Side-chain swaps in a nanobody against ArsD

The target was ArsD, the arsenical resistance operon trans-acting repressor from Syntrophothermus.

Target sequence: MADEKVLVEVFDGKAVAIGCGCSAPCGSDEGCGADISWKEATEKLACDLSRTYGEKVEVKYVDTREKGIKAYPMIQRLAEVGYPFPIISIGGKPRLAGAIDVEQIQSMLDEVLSA

Starting nanobody, numbered sequentially along the chain: QVQLVESGGGLVQAGDSLRLSCAASGRTFSLVAAGWFRQALGKEREFVAVINWGVGSTYYTDSVKGRFTISRDNAKNTVYLQMNSLKPEDTAVYYCARAEVYDLERPGEPRLYAYWGQGTQVTVSS

A model of the two together, with the target as the first chain:
């Protein structure tokens, strides 16, 4: 019997823009205000979840812009309805949208792993 | 950094209507959801309605479907709850809540809501 890892996927479709389109000077990390690198945030999430769950959980960052959103039909549908990136799947099922909330992700993982 | 101010509660009779309002101020740019919850005396806080701020899609608890309508005014950063055909069992303190994350399966999950109003009493007499 194989134990399956629970997969946490963080789908990004609108990252911090290349170049600066906000009112701040170009080249300033602080210049676009609340813009967030979801790739970097996903790397931190992966570290946090590894400390809590070890090998039971795997975290992947998925930039939907690389292959195009059509490669991800369910994510495309959610984005079209108006759910903001990032969209986070747990066990292949989209569960959260708008931000990476480690506490909510942990709560959902606890439910999945204890089931 | 986000302040929520509710208004519109009161004492009414069964069958009456009320409209609740909740204005948000502060750093509101990251808010993706607005919801209404209620807590009757001696009960747990329960979900009533939620609206996706961007598109305006809505989700309701079963007991209020067809009677309650959640809506928003983006320019005023205000969410509303229109409550029609009120029943004594709708008596509760109604709370406005805002979230920076939306739960795609459980949009009424209270843990998602980081910001809460102080509540407004709605009392429906028979």
């Amino acid at each position: 019997m194989a134990d399956e890892k629970v997969l946490v996927e963080v789908f990004d479709g609108k990252a911090v823009a290349i170049g600066c389109g906000c009112s701040a000077p170009c080249g300033s990390d602080e210049g676009c205000g609340a813009d967030i690198s979801w790739k970097e945030a996903t790397e931190k999430l992966a570290c946090d979840l590894s400390r809590t769950y070890g090998e039971k959980v795997e975290v992947k960052y998925v930039d939907t812009r690389e292959k195009g959103i059509k490669a991800y039909p369910m994510i495309q549908r959610l984005a079209e309805v108006g759910y903001p990136f990032p969209i986070i799947s747990i066990g292949g099922k989209p569960r959260l949208a708008g931000a990476i909330d480690v506490e909510q992700i942990q709560s959902m993982l606890d439910e999945v792993l204890s089931a | 950094q986000v302040q929520l101010v509710e208004s519109g509660g009161g004492l009414v009779q069964a069958g009456d209507s009320l409209r609740l309002s909740c204005a948000a101020s502060g750093r509101t740019f990251s808010l993706v959801a607005a919801g209404w919850f209620r807590q009757a005396l001696g009960k747990e806080r329960e979900f009533v309605a939620v609206i996706n701020w961007g598109v305006g899609s809505t989700y309701y608890t079963d007991s209020v479907k067809g009677r309650f309508t959640i809506s928003r005014d983006n320019a005023k950063n205000t969410v509303y709850l229109q409550m029609n055909s009120l029943k004594p069992e709708d008596t509760a303190v109604y709370y406005c809540a805002r979230a920076e994350v939306y739960d795609l399966e459980r949009p009424g999950e209270p843990r998602l809501y980081a910001y809460w109003g102080q509540g407004t009493q709605v009392t429906v007499s028979s």

All structures and binding changes described here were computed, not measured in the lab.

The first mutant combined N52→D, V55→F and R111→H, and was predicted to bind much worse than the starting nanobody. V55, in CDR2, had rested against target V81 and G82, with N52 grazing nearby, while R111 in CDR3 had hydrogen-bonded to target S107. The mutant had no reliable placement on ArsD, so its contacts could not be read. Phenylalanine may have been too bulky for the valine's spot.

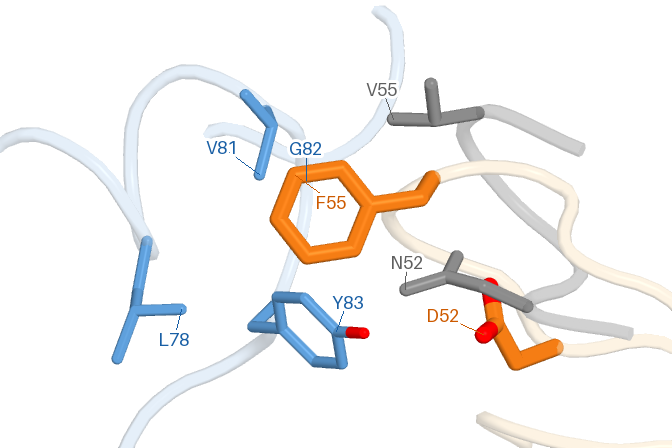
V55→F and N52→D beside target L78, V81, G82 and Y83, with old side chains gray, new ones orange and target residues blue. Each close-up shows one of several predicted models, with close polar atoms joined by dashes; some don't hold up in repeat predictions, and the text doesn't count them.

With the CDR3 swaps V101→R and R106→S, predicted affinity fell sharply. V101 had lain against target L96, and R106 had formed a salt bridge with target E111 while sitting near the like-charged target R95. Again no dependable binding mode emerged. A long, charged arginine plausibly made a poor substitute for a compact hydrophobic contact.

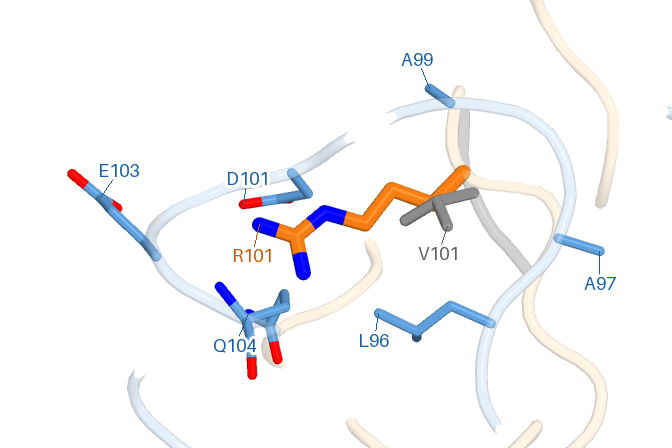
V101→R, overlaid on the parent's pose, near target L96, A99 and D101.

V55→T, R106→P and R111→K together were predicted to be severely damaging. Threonine put a hydroxyl where valine had met target V81, proline removed the salt bridge at 106 and constrained the backbone, and lysine offered fewer hydrogen-bond donors than arginine. The complex was too uncertain to show which mattered.

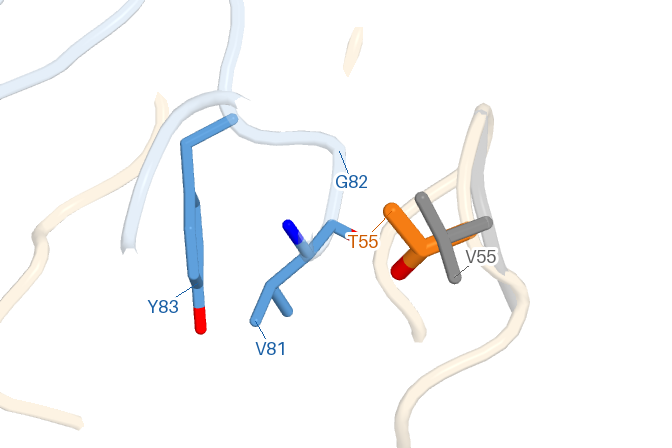
V55→T, overlaid on the parent's pose, beside target V81, G82 and Y83.

G54→N with L104→F was predicted to strengthen binding greatly. L104 in CDR3 had nestled among target L78, Y83, P94, R95 and L96, its backbone hydrogen-bonded to the strand at R95. Phenylalanine kept all this and also reached A97. In CDR2, N54 met target P84 where glycine had made no lasting contact, and binder D103 gained a hydrogen bond to target Q104. Fuller packing at either site could explain the gain. This mutant became the parent sequence.

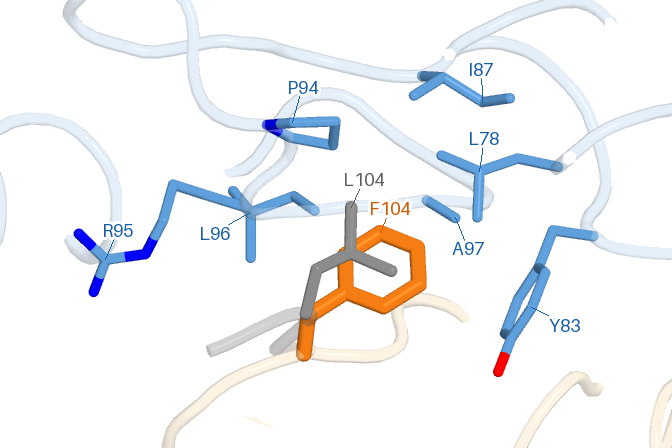
L104→F among target L78, Y83, P94, R95, L96 and A97.

The combination of F29→L, D103→F and E105→W was computed to be strongly unfavorable. F29 in CDR1 had no regular partner, but D103 had bonded to target Q104, and E105 had formed salt bridges with target K93 and R95. No credible pose was found. Two large aromatics may have fitted badly on this polar surface.

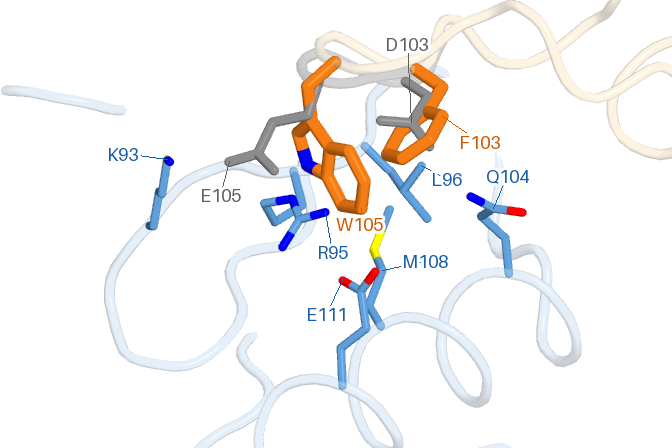
D103→F and E105→W, overlaid on the parent's pose, near target K93, R95, L96 and Q104.

N54→G with F104→S was predicted to weaken binding greatly. The nanobody adopted a different pose, in which S104 hydrogen-bonded to the backbone of target A97 and A99, and G54 to target S107. Since the starting nanobody also had G54, serine was the likelier cause: it was probably too small and polar for the hydrophobic site beside target L78 and Y83.

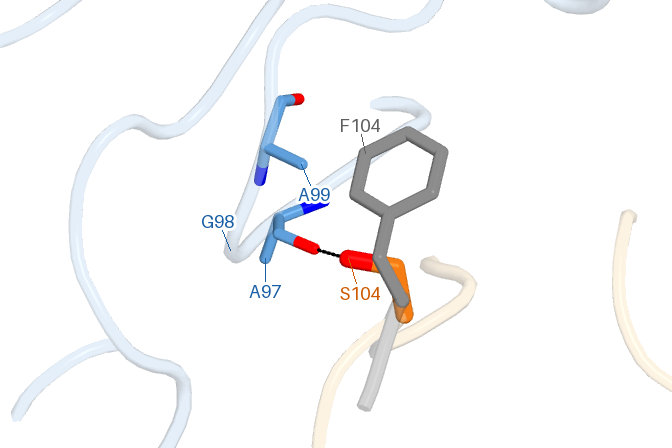
F104→S near target A97, G98 and A99, with the old binder overlaid on the new pose.

The mutant carrying F29→S, E100→P and R106→N was predicted to bind better. Position 29 stayed clear of the target, P100 in CDR3 only brushed target A97 through A99, as glutamate had, and N106 gave up the salt bridge to target E111. These contacts did not explain the gain, although proline may have steadied the loop. All three swaps entered the parent sequence.

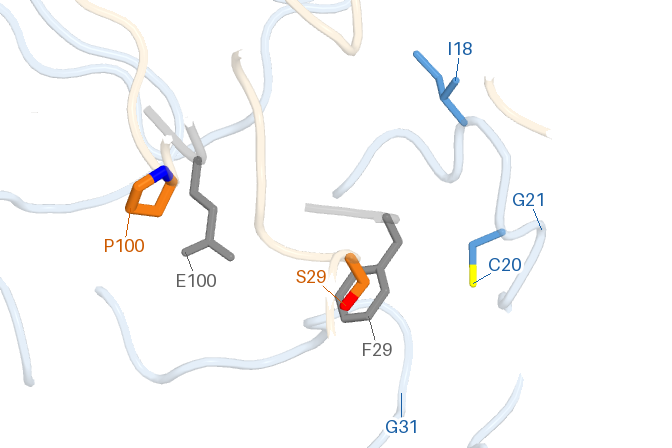
E100→P and F29→S, shown with target I18, C20, G21 and G31.

Predicted affinity fell with N54→M and D103→S. Methionine packed against target I18 instead of P84. The shorter serine lost aspartate's hydrogen bond to target Q104 and only skimmed L96. Binder R111, which in the parent also bonded to Q104, let go too, so weaker anchoring on that target helix may have been responsible.

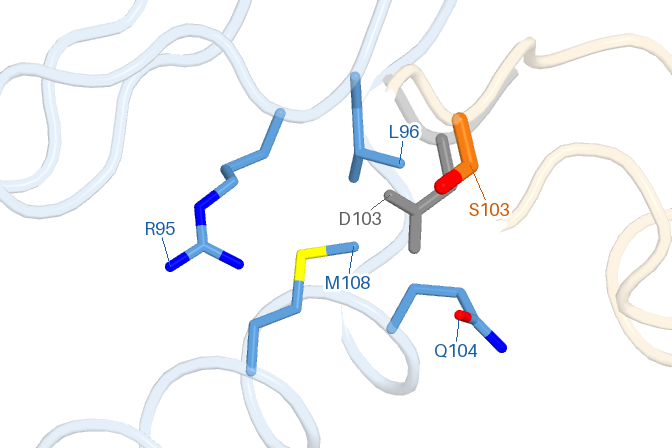
D103→S near target R95, L96, Q104 and M108.

V101→Q and Y102→L, both in CDR3, were predicted to be highly damaging. Glutamine traded valine's packing on target L96 and A99 for a hydrogen bond to target D101. Leucine retained tyrosine's contact with target Y83 and its backbone bond to A97, but binder N52 and N54 lost their packing. The new polar bond apparently did not make up for the lost nonpolar contact.

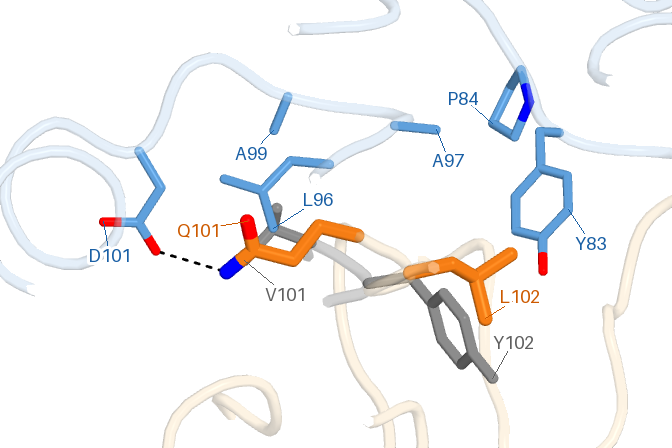
V101→Q and Y102→L beside target Y83, L96, A97, A99 and D101.

The mutant with V101→A and F104→I was predicted to bind far worse. Alanine still reached target L96 but not A99. Isoleucine touched the same residues as phenylalanine, yet binder N52, N54 and V55 lost packing on the target loop at Y83 and P84. A smaller side chain at 101, or branching near the backbone at 104, may have changed how the nanobody sat.

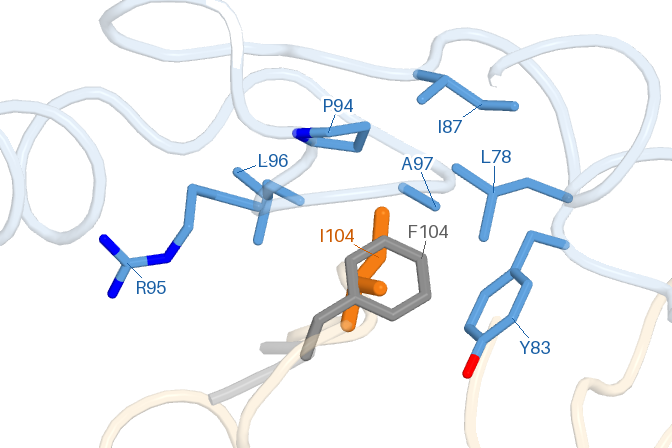
F104→I among target L78, Y83, P94, R95, L96 and A97.

F104→M with E109→L was computed to be favorable. Methionine kept the packing on target Y83, P94, R95 and L96 and the backbone bond to R95, but no longer reached L78 or A97. L109 in CDR3 merely grazed target Q104, as glutamate had, and binder N52 and N54 lost packing on Y83 and P84. The contacts gave no clear reason for the improvement, though flexible methionine may have settled in more easily. This became the parent sequence.

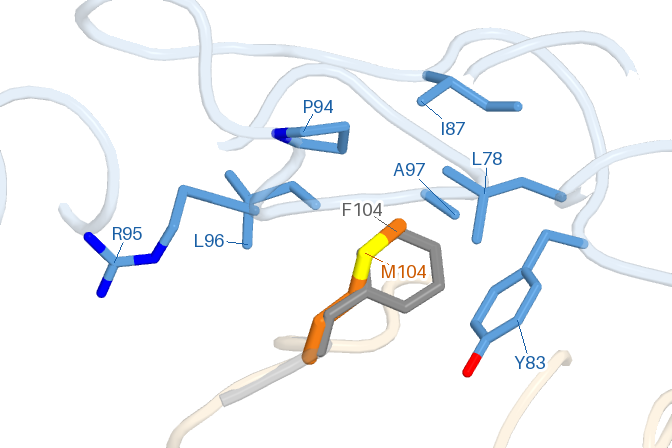
F104→M among target L78, Y83, P94, R95, L96 and A97.

D103→K and L109→Y lowered predicted affinity steeply. Lysine still bonded to target Q104 and extended to M108, while tyrosine packed against Q104. However, the nanobody shifted, E105 lost its packing on target R95, and R111 lost its bond to Q104. The longer side chains may have crowded the helix, and the charge reversal near R95 may have added to the cost.

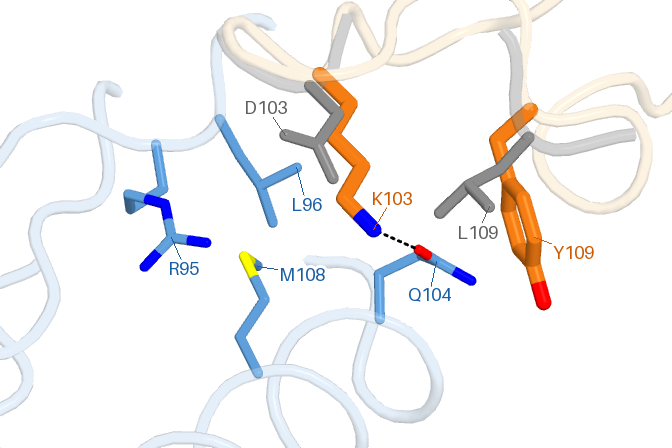
D103→K and L109→Y near target R95, L96, Q104 and M108.

N52→E with E105→Q was predicted to be tolerated, with binding about unchanged. Glutamine replaced the salt bridges to target K93 and R95 with a hydrogen bond to R95. E52 packed on target Y83, which also gained a hydrogen bond from binder S57. Either the charge at 105 was dispensable or the CDR2 contacts offset its loss. The parent sequence was kept.

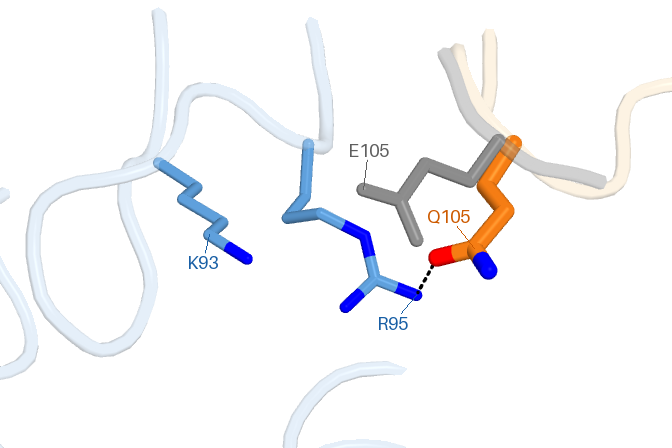
E105→Q beside target K93 and R95.

S29→T and N52→Y were predicted to weaken binding substantially. T29, unlike serine, formed a backbone bond with target I18. Y52 went well beyond asparagine's light touch, packing along target G82, Y83 and P84 and bonding to their loop's backbone, while binder V55 lost contact with Y83. The ring may have displaced a better arrangement, a reminder that extra contacts need not help.

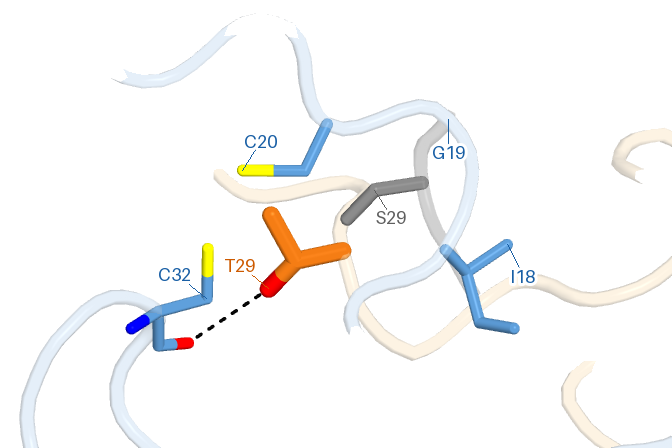
S29→T near target I18, G19, C20 and C32.

R27→S, E105→Q and R111→M were computed to be very unfavorable. Position 27 in CDR1 stayed away from the target, and Q105 behaved as before. M111 still packed on target E103 and Q104, but lacked arginine's salt bridges to target D101 and E103 and its hydrogen bond to Q104. Because E105→Q had been tolerated in the earlier pairing, suspicion fell mainly on the loss of polar bonding at 111.

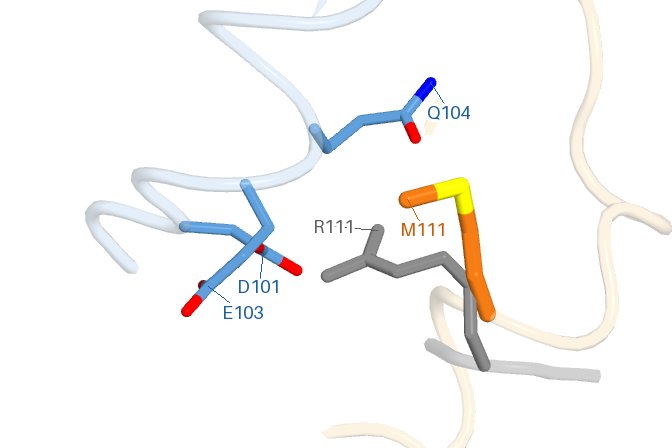
R111→M beside target D101, E103 and Q104.

The mutant with P100→Q and L112→R was predicted to bind worse. Q100 stayed at the margin of the interface. In CDR3, L112 had leaned on target Q104, whereas arginine hydrogen-bonded to it and packed on M108. Binder D103 and R111 lost their original bonds to Q104, though R111 gained a backbone-mediated one. The new arginine may have competed for a partner that was already well served.

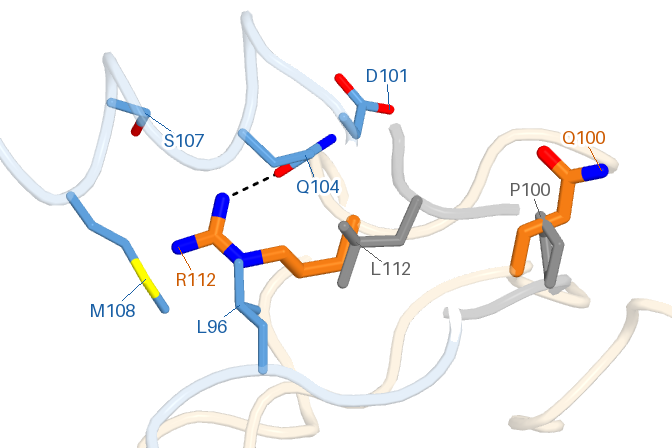
L112→R and P100→Q near target L96, D101, Q104, S107 and M108.

N54→T and R111→H left predicted affinity about the same. Threonine preserved asparagine's hydrogen bond to the backbone of target G82 and packed on I18, while the pose shifted and binder V55 left target V81. Histidine lost the salt bridges but, unlike methionine, kept the bond to target Q104, suggesting that this bond mattered more than charge. Histidine had also appeared in the first mutant, which pointed to the CDR2 swaps as the likelier problem there. The parent sequence stayed.

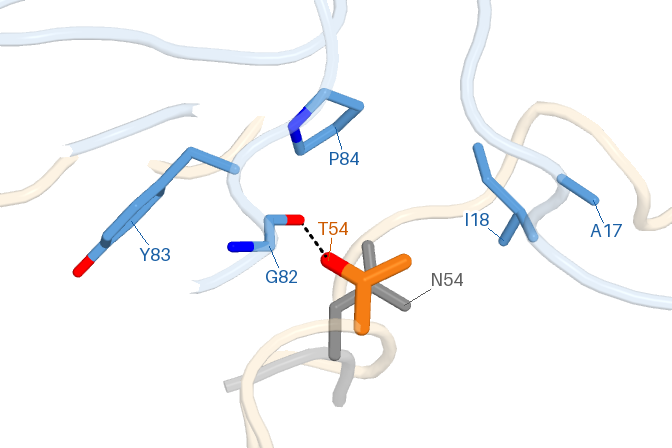
N54→T near target I18, G82, Y83 and P84.

R27→K and S29→G were computed to be neutral. Neither arginine nor lysine at 27 engaged the target, and G29 only brushed target G21. Both CDR1 positions lay outside the main interface, which probably explained the lack of effect, and neither swap was retained.

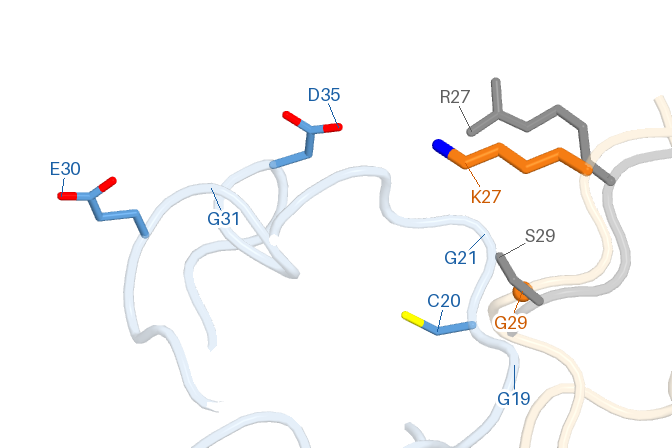
S29→G and R27→K near target G19, C20, G21 and E30.

The best design overall was therefore the parent sequence established by F104→M and E109→L. It differed from the start by F29→S, G54→N, E100→P, L104→M, R106→N and E109→L, and was predicted to bind far better, with a confidently modelled interface.

Final sequence: QVQLVESGGGLVQAGDSLRLSCAASGRTSSLVAAGWFRQALGKEREFVAVINWNVGSTYYTDSVKGRFTISRDNAKNTVYLQMNSLKPEDTAVYYCARAPVYDMENPGLPRLYAYWGQGTQVTVSS

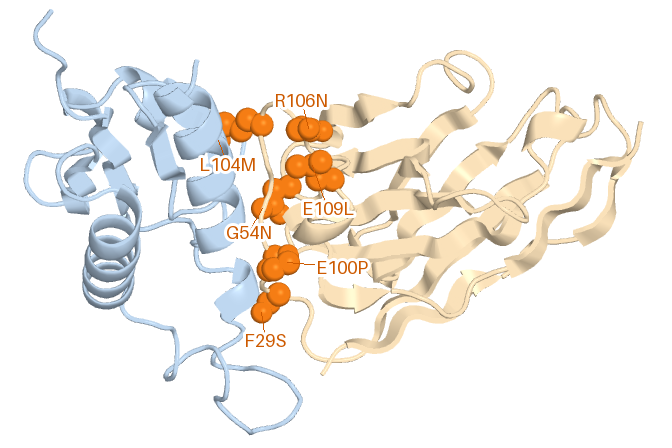
The final complex, with ArsD pale blue, the nanobody pale orange and side chains that differ from the start as orange spheres.

Every mutant carried several swaps, so the preferences at single positions remain inferences. The predictions favored a CDR3 lying along the target strand, with backbone bonds from binder Y102 to target A97 and from binder 104 to target R95. Position 104 called for a sizeable hydrophobic side chain against target Y83, P94 and L96: methionine, phenylalanine and leucine all served, whereas mutants with serine or isoleucine fared badly. Valine was favored at binder 101, against target L96 and A99, over larger polar residues or alanine.

Around that core, the predictions favored hydrogen bonds to target Q104 from binder D103 and from arginine or histidine at 111, with L112 packed alongside. Glutamate at 105, or possibly glutamine, suited target R95. In CDR2, V55 covered the target surface from V81 to Y83, and asparagine or threonine at 54 could bond to the G82 backbone. The changes to avoid, on these predictions, were aromatic rings at binder 52, 55, 103 or 105, any replacement of either valine, and swaps that disturbed the bonds to target Q104.